Antibody mutations against a Bacteroidota HPt domain

The target is an HPt (histidine phosphotransfer) domain-containing protein from Bacteroidota, and the sequence may represent just one domain of it.

Target sequence: MATAEGDALVLDRDWLEGLVSDDSSILVELTQLFEEQSVALAGMLEQGAGCGDVMALRAAAHKLKGSAASMGLRSLSGQLEGLEKLLDAGGMSQEVVAQRCEGVRRELDAAIGELRDYVELRTKNE

The binder is an antibody Fv, numbered sequentially along each chain.

Starting heavy and light chains: VH: QVQLQESGGDLVKPGGSLRLSCAASGFTSKNDALNWVRQAPGKGLEWLSSISVALNYTNYADSVKGRFTISRDNAKNSLYLQMNSLRAEDTAVYYCARGNIFDPEFAAFAYWGQGTLVTVSS VL: QSALTQPPSASGSPGQSVTISCTGTSSDGREFEFLSWYQQHPGKAPKLMIYEVSYRASGVPDRFSGSKSGNTASLTVSGLQAEDEADYFCSSFLGLLYAVFGGGTKLTVL

Here is the predicted structure of the unmutated complex.
Amino acid sequence: MATAEGDALVLDRDWLEGLVSDDSSILVELTQLFEEQSVALAGMLEQGAGCGDVMALRAAAHKLKGSAASMGLRSLSGQLEGLEKLLDAGGMSQEVVAQRCEGVRRELDAAIGELRDYVELRTKNE
Amino acid sequence: QVQLQESGGDLVKPGGSLRLSCAASGFTSKNDALNWVRQAPGKGLEWLSSISVALNYTNYADSVKGRFTISRDNAKNSLYLQMNSLRAEDTAVYYCARGNIFDPEFAAFAYWGQGTLVTVSS
Amino acid sequence: QSALTQPPSASGSPGQSVTISCTGTSSDGREFEFLSWYQQHPGKAPKLMIYEVSYRASGVPDRFSGSKSGNTASLTVSGLQAEDEADYFCSSFLGLLYAVFGGGTKLTVL
Repeated sequence: MATAEGDALVLDRDWLEGLVSDDSSILVELTQLFEEQSVALAGMLEQGAGCGDVMALRAAAHKLKGSAASMGLRSLSGQLEGLEKLLDAGGMSQEVVAQRCEGVRRELDAAIGELRDYVELRTKNE
Repeated sequence: QVQLQESGGDLVKPGGSLRLSCAASGFTSKNDALNWVRQAPGKGLEWLSSISVALNYTNYADSVKGRFTISRDNAKNSLYLQMNSLRAEDTAVYYCARGNIFDPEFAAFAYWGQGTLVTVSS
Repeated sequence: QSALTQPPSASGSPGQSVTISCTGTSSDGREFEFLSWYQQHPGKAPKLMIYEVSYRASGVPDRFSGSKSGNTASLTVSGLQAEDEADYFCSSFLGLLYAVFGGGTKLTVL
């Protein structure tokens, strides 16, 4: 079955296991750092969408995409890649951009939830 | 203008120790990752170690784990590599390099020093 | 842990195009999310040319380009010039503060 972005891989747990395999004790701190940075970047996306600043939007989308990818958040990273390509193509309405940013916020919330669940499972089983 | 400059390379005997320094300028981001990379004569690049300020976290290549220690002095904007139990195969030019763990533009080694030569020989 | 494999050498004549490959072990290409390319002239420090597979670093001519397909990333140098003769390394950040380099490719301009 072909994988839809939002359905298949909110969190690539194999990637995350490889990321912290030598020192799982930092997983809580890493997740907290990601949450802080990603919420700030999502705010920048929403602000850029609100004022029509395409350059700020593209920069925030690119940075958040990289942060999500580094944590194995494949669905979020894919949505941000899609947003970046949409912005590069140009010609979209402010309403379409705002709708995409709203979707990114929802996906970020889901991603943070998955990360917190993974941290809880990992610390309970150790 | 160089933003990273290594020092401390020297000739040492096997089993000896040496401390390398890297003076860095313009480092203000908690998300910066600082790295040591080496290149043996006529060979390729080998990543050795990284340190993150934000996570107070370090990582090492298997080839140096247990013998080398990376550290950072944020007040001095300096990076260090303490090398113990040196072996002939540790002979290389040692570079410091700057990356960033959450910024895709800097999730690469965008800034390099010029290197410092370490020779381990009898 | 992934290895990055490069051919040991490549060559081309001035004005032609040369492609240097960097092959990982993952079939879905995820280890290339942060893949970068470095140029190194003899006696010099490496210089970042391409980051995140296909983005050119500041000051890098547009005749350098990067791409990927499957588990292989490629650096293409078009309009080959004498100064492009150098060693080229791919690299990826594979884990938290963990990076690997390919073995390097010596590019000769004939």

The site is mostly helical. It includes the target's hydrophobic Leu19, Ile26, Leu30, Leu33, Phe34 and Met71, a run of small residues around Ser67, and charged residues such as Glu36, Lys65 and Arg74. Every structure and binding effect described here is predicted by computation, and none is measured.

Antibody residues are marked heavy or light, and unmarked residues belong to the target. Each mutant is built on and compared with the baseline, the best design up to that point.

What happens with heavy Tyr57Asp/Phe102Leu and light Leu94Ile?

Result: Predicted affinity falls sharply, and no reliable complex emerges. In the starting design, heavy Tyr57 rests on Ile26, heavy Phe102 in CDR-H3 lies against Leu30, Leu33, Gln37, Ser67 and Met71, and light Leu94 grazes Trp15. Removing both rings probably costs hydrophobic contact, but the three effects cannot be separated.

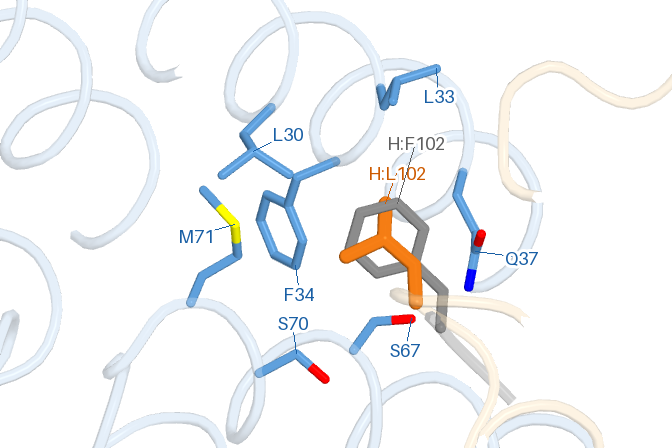
Heavy Phe102Leu near the target's Leu30, Leu33 and Met71, with the old side chain gray, the new one orange and target residues blue. In every panel, a dashed line is a polar contact in that particular model; the text follows the consensus of the predictions, so the two can differ.

What does heavy Tyr57Trp do?

Result: Predicted affinity is essentially unchanged, so the baseline stands. Tryptophan at this CDR-H2 position covers Ile26 as tyrosine does, with minor contact shifts elsewhere. There seems to be room for a larger ring but no reward for it.

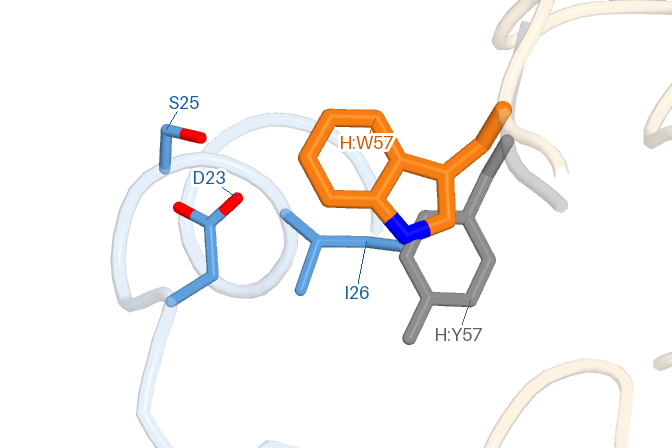
Heavy Tyr57Trp beside the target's Asp23, Ser25 and Ile26.

How does light Phe34Leu/Glu52Gly/Leu96Ser fare?

Result: It is far inferior by the score and cannot be placed dependably on the target. In the baseline, light Phe34 covers Gly66, Ala69 and Ser70, light Glu52 bonds to His62 and Lys65, and light Leu96 meets Leu19, Ile26 and Leu30. Shrinking all three plausibly strips support from every light-chain CDR at once.

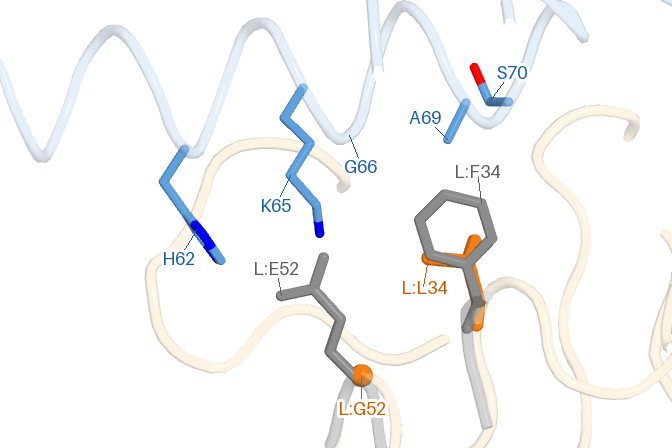
Light Phe34Leu/Glu52Gly laid onto the baseline pose, near the target's His62, Lys65 and Ala69.

What comes of heavy Tyr57Phe/Phe102Tyr with light Tyr55Trp?

Result: Predicted affinity drops steeply, and the binding mode is uncertain, although all three positions stay aromatic. Light Tyr55 gives up the hydroxyl that bonds to Glu84, while heavy position 102 acquires one in largely hydrophobic surroundings. Either could be costly, as could the change over Ile26.

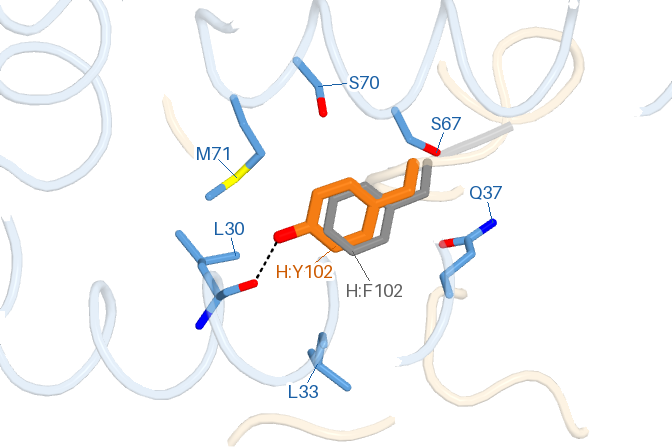
Heavy Phe102Tyr among the target's Leu30, Leu33, Ser67 and Met71.

What is the effect of heavy Asn31Tyr with light Tyr55Asp?

Result: Predicted affinity rises, and both mutations enter the baseline. Heavy Asn31 in CDR-H1 offers a hydrogen bond to Gln37, whereas tyrosine lies against both Gln37 and Leu33. Light Asp55 loses the bond to Glu84 and only skims His62. Elsewhere, light Glu33 gains a salt bridge to Arg74, and heavy Asn56 a backbone hydrogen bond to Glu29. Better coverage of Leu33 is a plausible explanation, though neither mutation is tested alone.

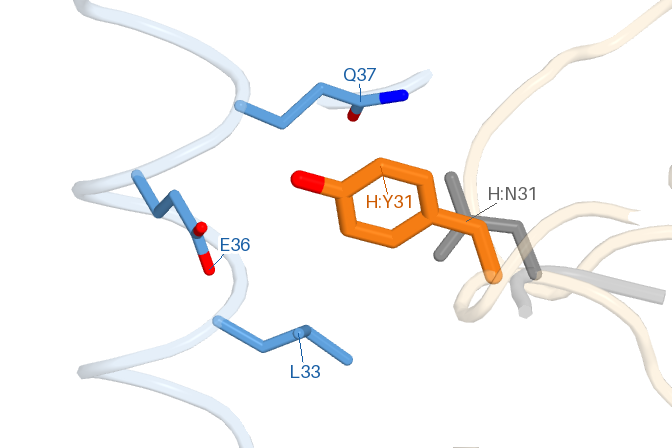
Heavy Asn31Tyr next to the target's Leu33, Glu36 and Gln37.

What does heavy Phe102Leu do by itself?

Result: The mutant is inferior by the score. In this baseline, the phenylalanine touches Leu30, Leu33, Phe34, Gln37, Ser67 and Met71 and makes backbone hydrogen bonds with Ser67. Leucine keeps only Leu30. Hydrophobicity alone seems insufficient here, and the size and flat shape of the ring probably matter.

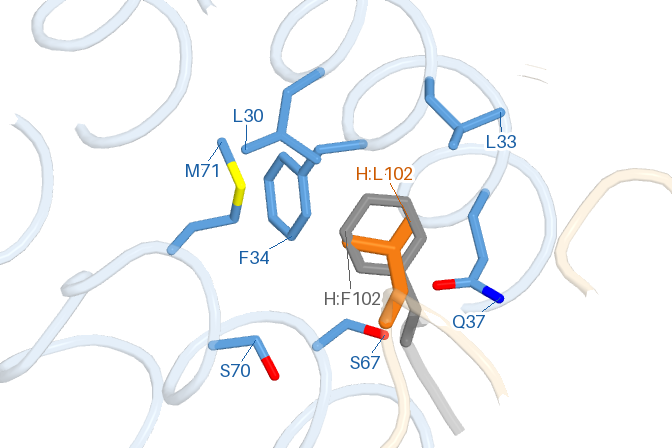
Heavy Phe102Leu with the target's Leu30, Phe34 and Ser67.

How does heavy Leu55His/Phe102His compare?

Result: Predicted affinity falls. Heavy Leu55 lies along Ile26, Glu29, Leu30 and Leu33, while histidine hydrogen-bonds to Glu29 and touches Gln32, leaving the hydrophobic residues. Heavy His102 retains Leu33, Phe34 and Ser67 but loses Leu30, Gln37, Met71 and the backbone bonds. New polar contacts apparently fail to repay the lost packing.

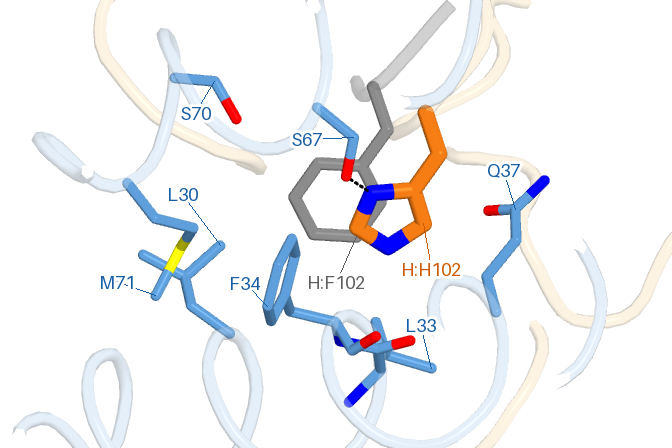
Heavy Phe102His facing the target's Leu33, Phe34 and Ser67.

What follows from heavy Asn56Asp with light Asp55Tyr?

Result: Predicted affinity holds about level, and the baseline is kept. The restored light Tyr55 in CDR-L2 packs against His62 and hydrogen-bonds to Lys65 and Glu84. Heavy Asp56 loses the backbone bond to Glu29 and puts a negative charge near that acid. The effects may cancel, or both may be small.

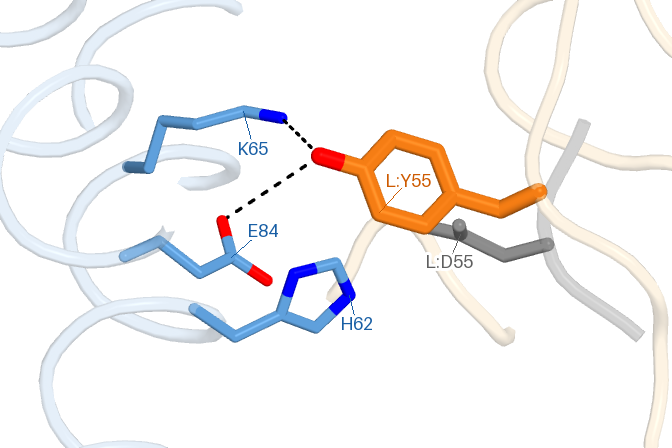
Light Asp55Tyr near the target's His62, Lys65 and Glu84.

What about heavy Phe102Asp with light Tyr51Phe/Leu96Gln?

Result: Predicted affinity plunges, leaving no trustworthy pose. Heavy Phe102 and light Leu96 both contact Leu30 in the baseline, and light Leu96 also meets Leu19. A charge and an amide probably suit these surfaces poorly. Light Tyr51, in the framework, only brushes His62, but its share of the loss is unknown.

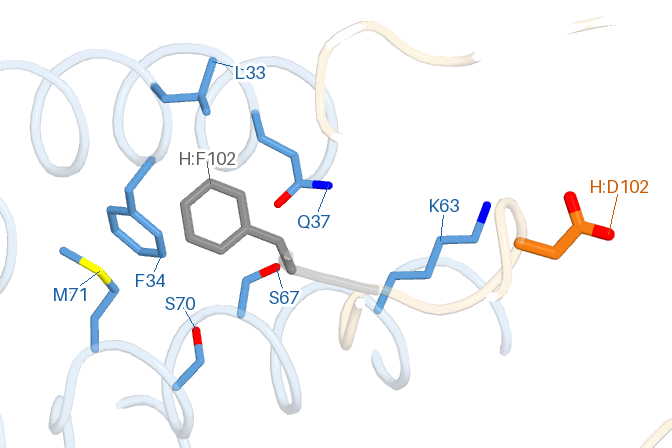
Heavy Phe102Asp laid onto the baseline pose, near the target's Leu33, Phe34 and Met71.

How does heavy Ile101Leu with light Asp55Tyr/Tyr98Lys turn out?

Result: It is superior by the score and becomes the baseline, returning light position 55 to tyrosine. Light Tyr98 in CDR-L3 has no lasting target contact, whereas lysine forms a salt bridge with Asp22. Nearby, heavy Asn59 gains a hydrogen bond to Asp22, heavy Tyr57 reaches Asp23, and light Leu96 meets Ile26. Heavy Leu101, like the isoleucine, barely reaches the target, and light Tyr55 only grazes Lys65. Engaging the acidic loop is the likeliest benefit, although no mutant isolates it.

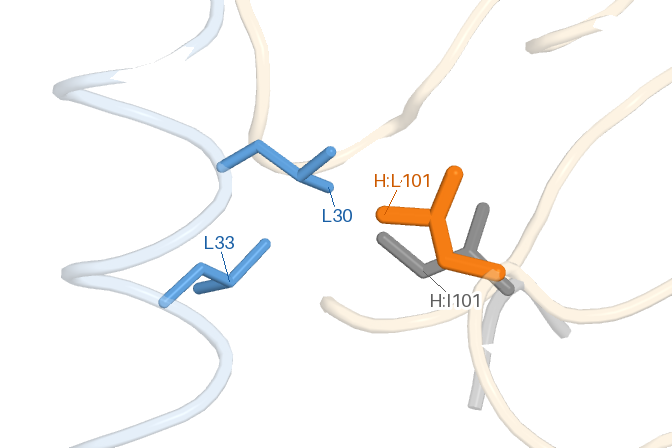
Heavy Ile101Leu beside the target's Leu30 and Leu33.

What happens with heavy Leu55Ala/Phe102Lys/Asp103Lys?

Result: The mutant is far inferior by the score, with no well-defined complex. Alanine shortens a side chain that covers Glu29, Leu30 and Leu33, and lysine puts a charge in place of the central ring. Heavy Asp103 only skims Gly66, but reversing its charge near Lys63 could add repulsion. Any of these may contribute.

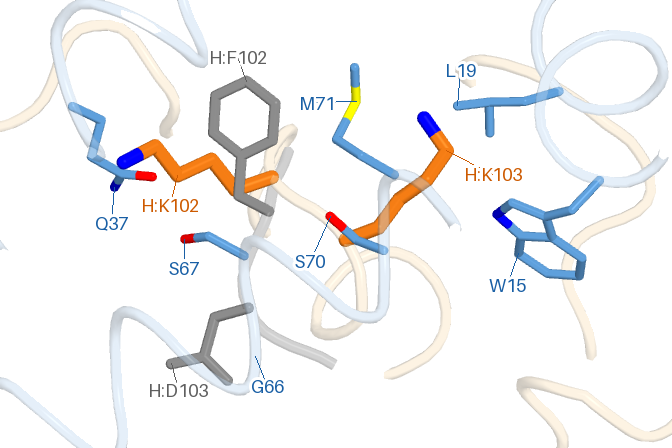
Heavy Phe102Lys/Asp103Lys laid onto the baseline pose, with the target's Gly66, Ser67 and Met71.

What does heavy Leu101Glu change?

Result: Predicted affinity falls. The leucine has only glancing contact with Leu33 and Ser70, and glutamate just with Ser70. The neighboring heavy Phe102, however, loses Phe34, Gln37 and its backbone bond with Ser67. A charge here may unsettle CDR-H3, which would explain why a residue with so little contact matters.

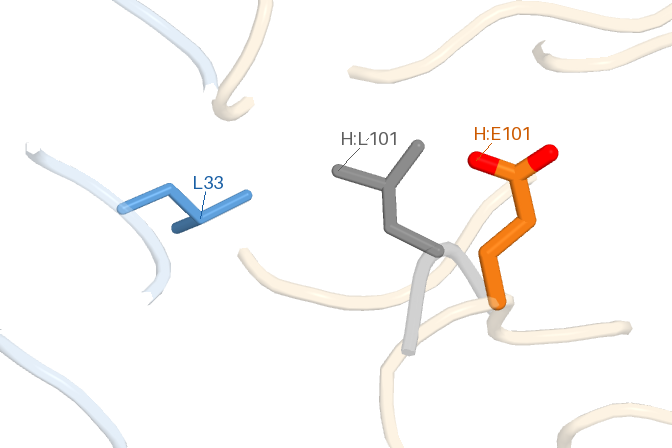
Heavy Leu101Glu near the target's Leu33.

How does heavy Phe102Ile perform?

Result: It is inferior by the score. Isoleucine keeps Phe34, Gln37 and a hydrogen bond to Ser67, but no longer packs against Leu30, Leu33 or Met71. Like leucine, this smaller, branched side chain seems unable to span the surface that the ring covers.

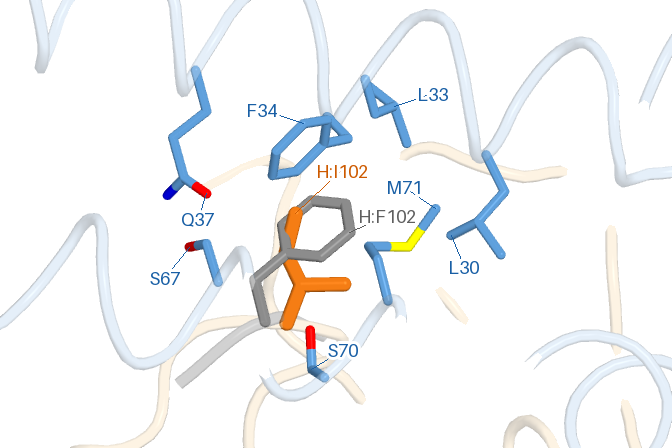
Heavy Phe102Ile among the target's Leu30, Phe34, Gln37 and Met71.

What is the effect of light Phe93Leu?

Result: Predicted affinity rises, and the mutation is carried forward. The phenylalanine in CDR-L3 presses against Leu19, while leucine hardly reaches it, so the local contact does not explain the gain. Elsewhere, light Tyr51 gains a hydrogen bond to His62 and light Glu52 a salt bridge to Lys65. The smaller residue may let the light chain settle more favorably.

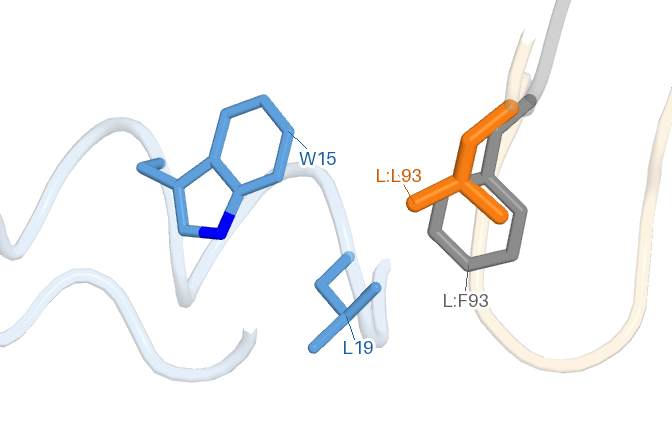
Light Phe93Leu beside the target's Trp15 and Leu19.

What comes of heavy Phe102Leu with light Glu33Asn?

Result: Predicted affinity declines. This time heavy Leu102 keeps Leu33, Phe34, Gln37 and Met71, but loses its packing against Leu30 and Ser67. Light Asn33 in CDR-L1 touches Trp15 and gives up the salt bridge to Arg74. The decline fits the earlier leucine result, so the cost of losing the bridge remains unclear.

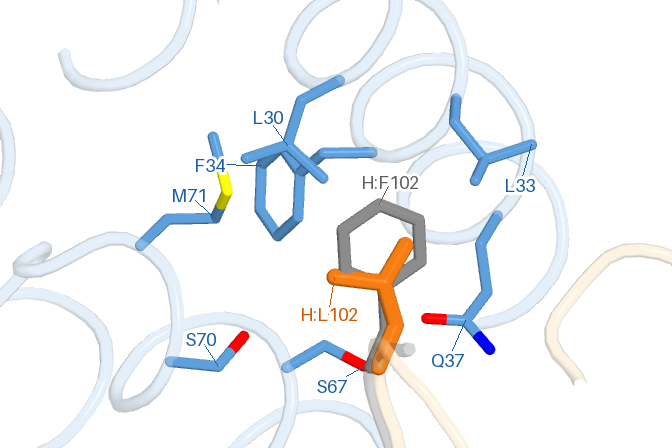
Heavy Phe102Leu near the target's Leu30, Leu33, Phe34 and Met71.

How does heavy Phe102Leu/Ala110Glu fare?

Result: It is far inferior by the score. Heavy Leu102 loses Leu30 and Gln37, and neither residue at heavy position 110 makes a persistent target contact. Heavy Asn59 and light Lys98 both release Asp22, and heavy Tyr31 loses a hydrogen bond to Glu36. The glutamate may disturb the base of CDR-H3 and compound the loss of the ring, but it is not tested alone.

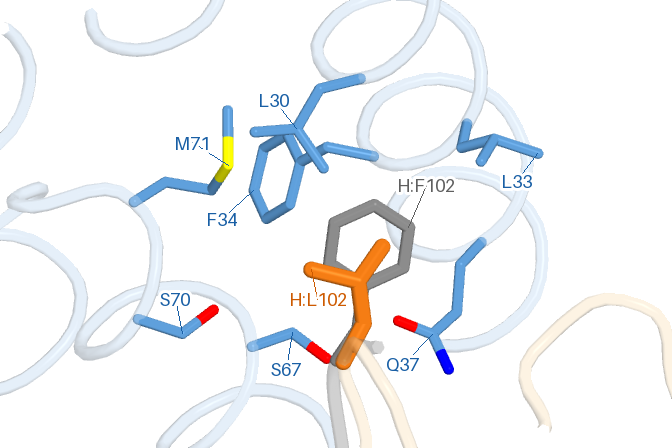
Heavy Phe102Leu with the target's Leu30, Gln37 and Ser67.

The best design overall carries heavy Asn31Tyr/Ile101Leu and light Phe93Leu/Tyr98Lys. It is far superior to the start by the score, and its interface is predicted with confidence.

Final heavy and light chains: VH: QVQLQESGGDLVKPGGSLRLSCAASGFTSKYDALNWVRQAPGKGLEWLSSISVALNYTNYADSVKGRFTISRDNAKNSLYLQMNSLRAEDTAVYYCARGNLFDPEFAAFAYWGQGTLVTVSS VL: QSALTQPPSASGSPGQSVTISCTGTSSDGREFEFLSWYQQHPGKAPKLMIYEVSYRASGVPDRFSGSKSGNTASLTVSGLQAEDEADYFCSSLLGLLKAVFGGGTKLTVL

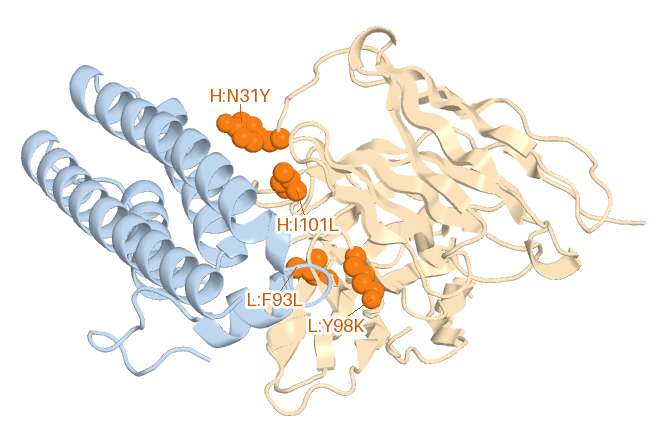
The whole final complex, with the target pale blue, the antibody pale orange and side chains that differ from the start as orange spheres.

Against this target, the predictions favor a hydrophobic center built on heavy Phe102, which spans Leu30, Leu33, Phe34 and Met71 and bonds through its backbone to Ser67. Around it they favor nonpolar heavy Leu55 and light Leu96 over Leu30, and aromatic rings at heavy 31 over Leu33, heavy 57 over Ile26 and light 34 over Ala69 and Ser70. Support for most of these surrounding positions comes from contacts and combined mutations. At light 93, leucine is preferred to phenylalanine.

At the rim, the best model pairs opposite charges: light Lys98 with Asp22, light Glu33 with Arg74, light Glu52 with Lys65, and heavy Lys30 with Glu36. The predictions argue against replacing heavy Phe102, even with another hydrophobic residue, against a negative charge at heavy 101, and more tentatively against small or polar residues at heavy 55 and light 96.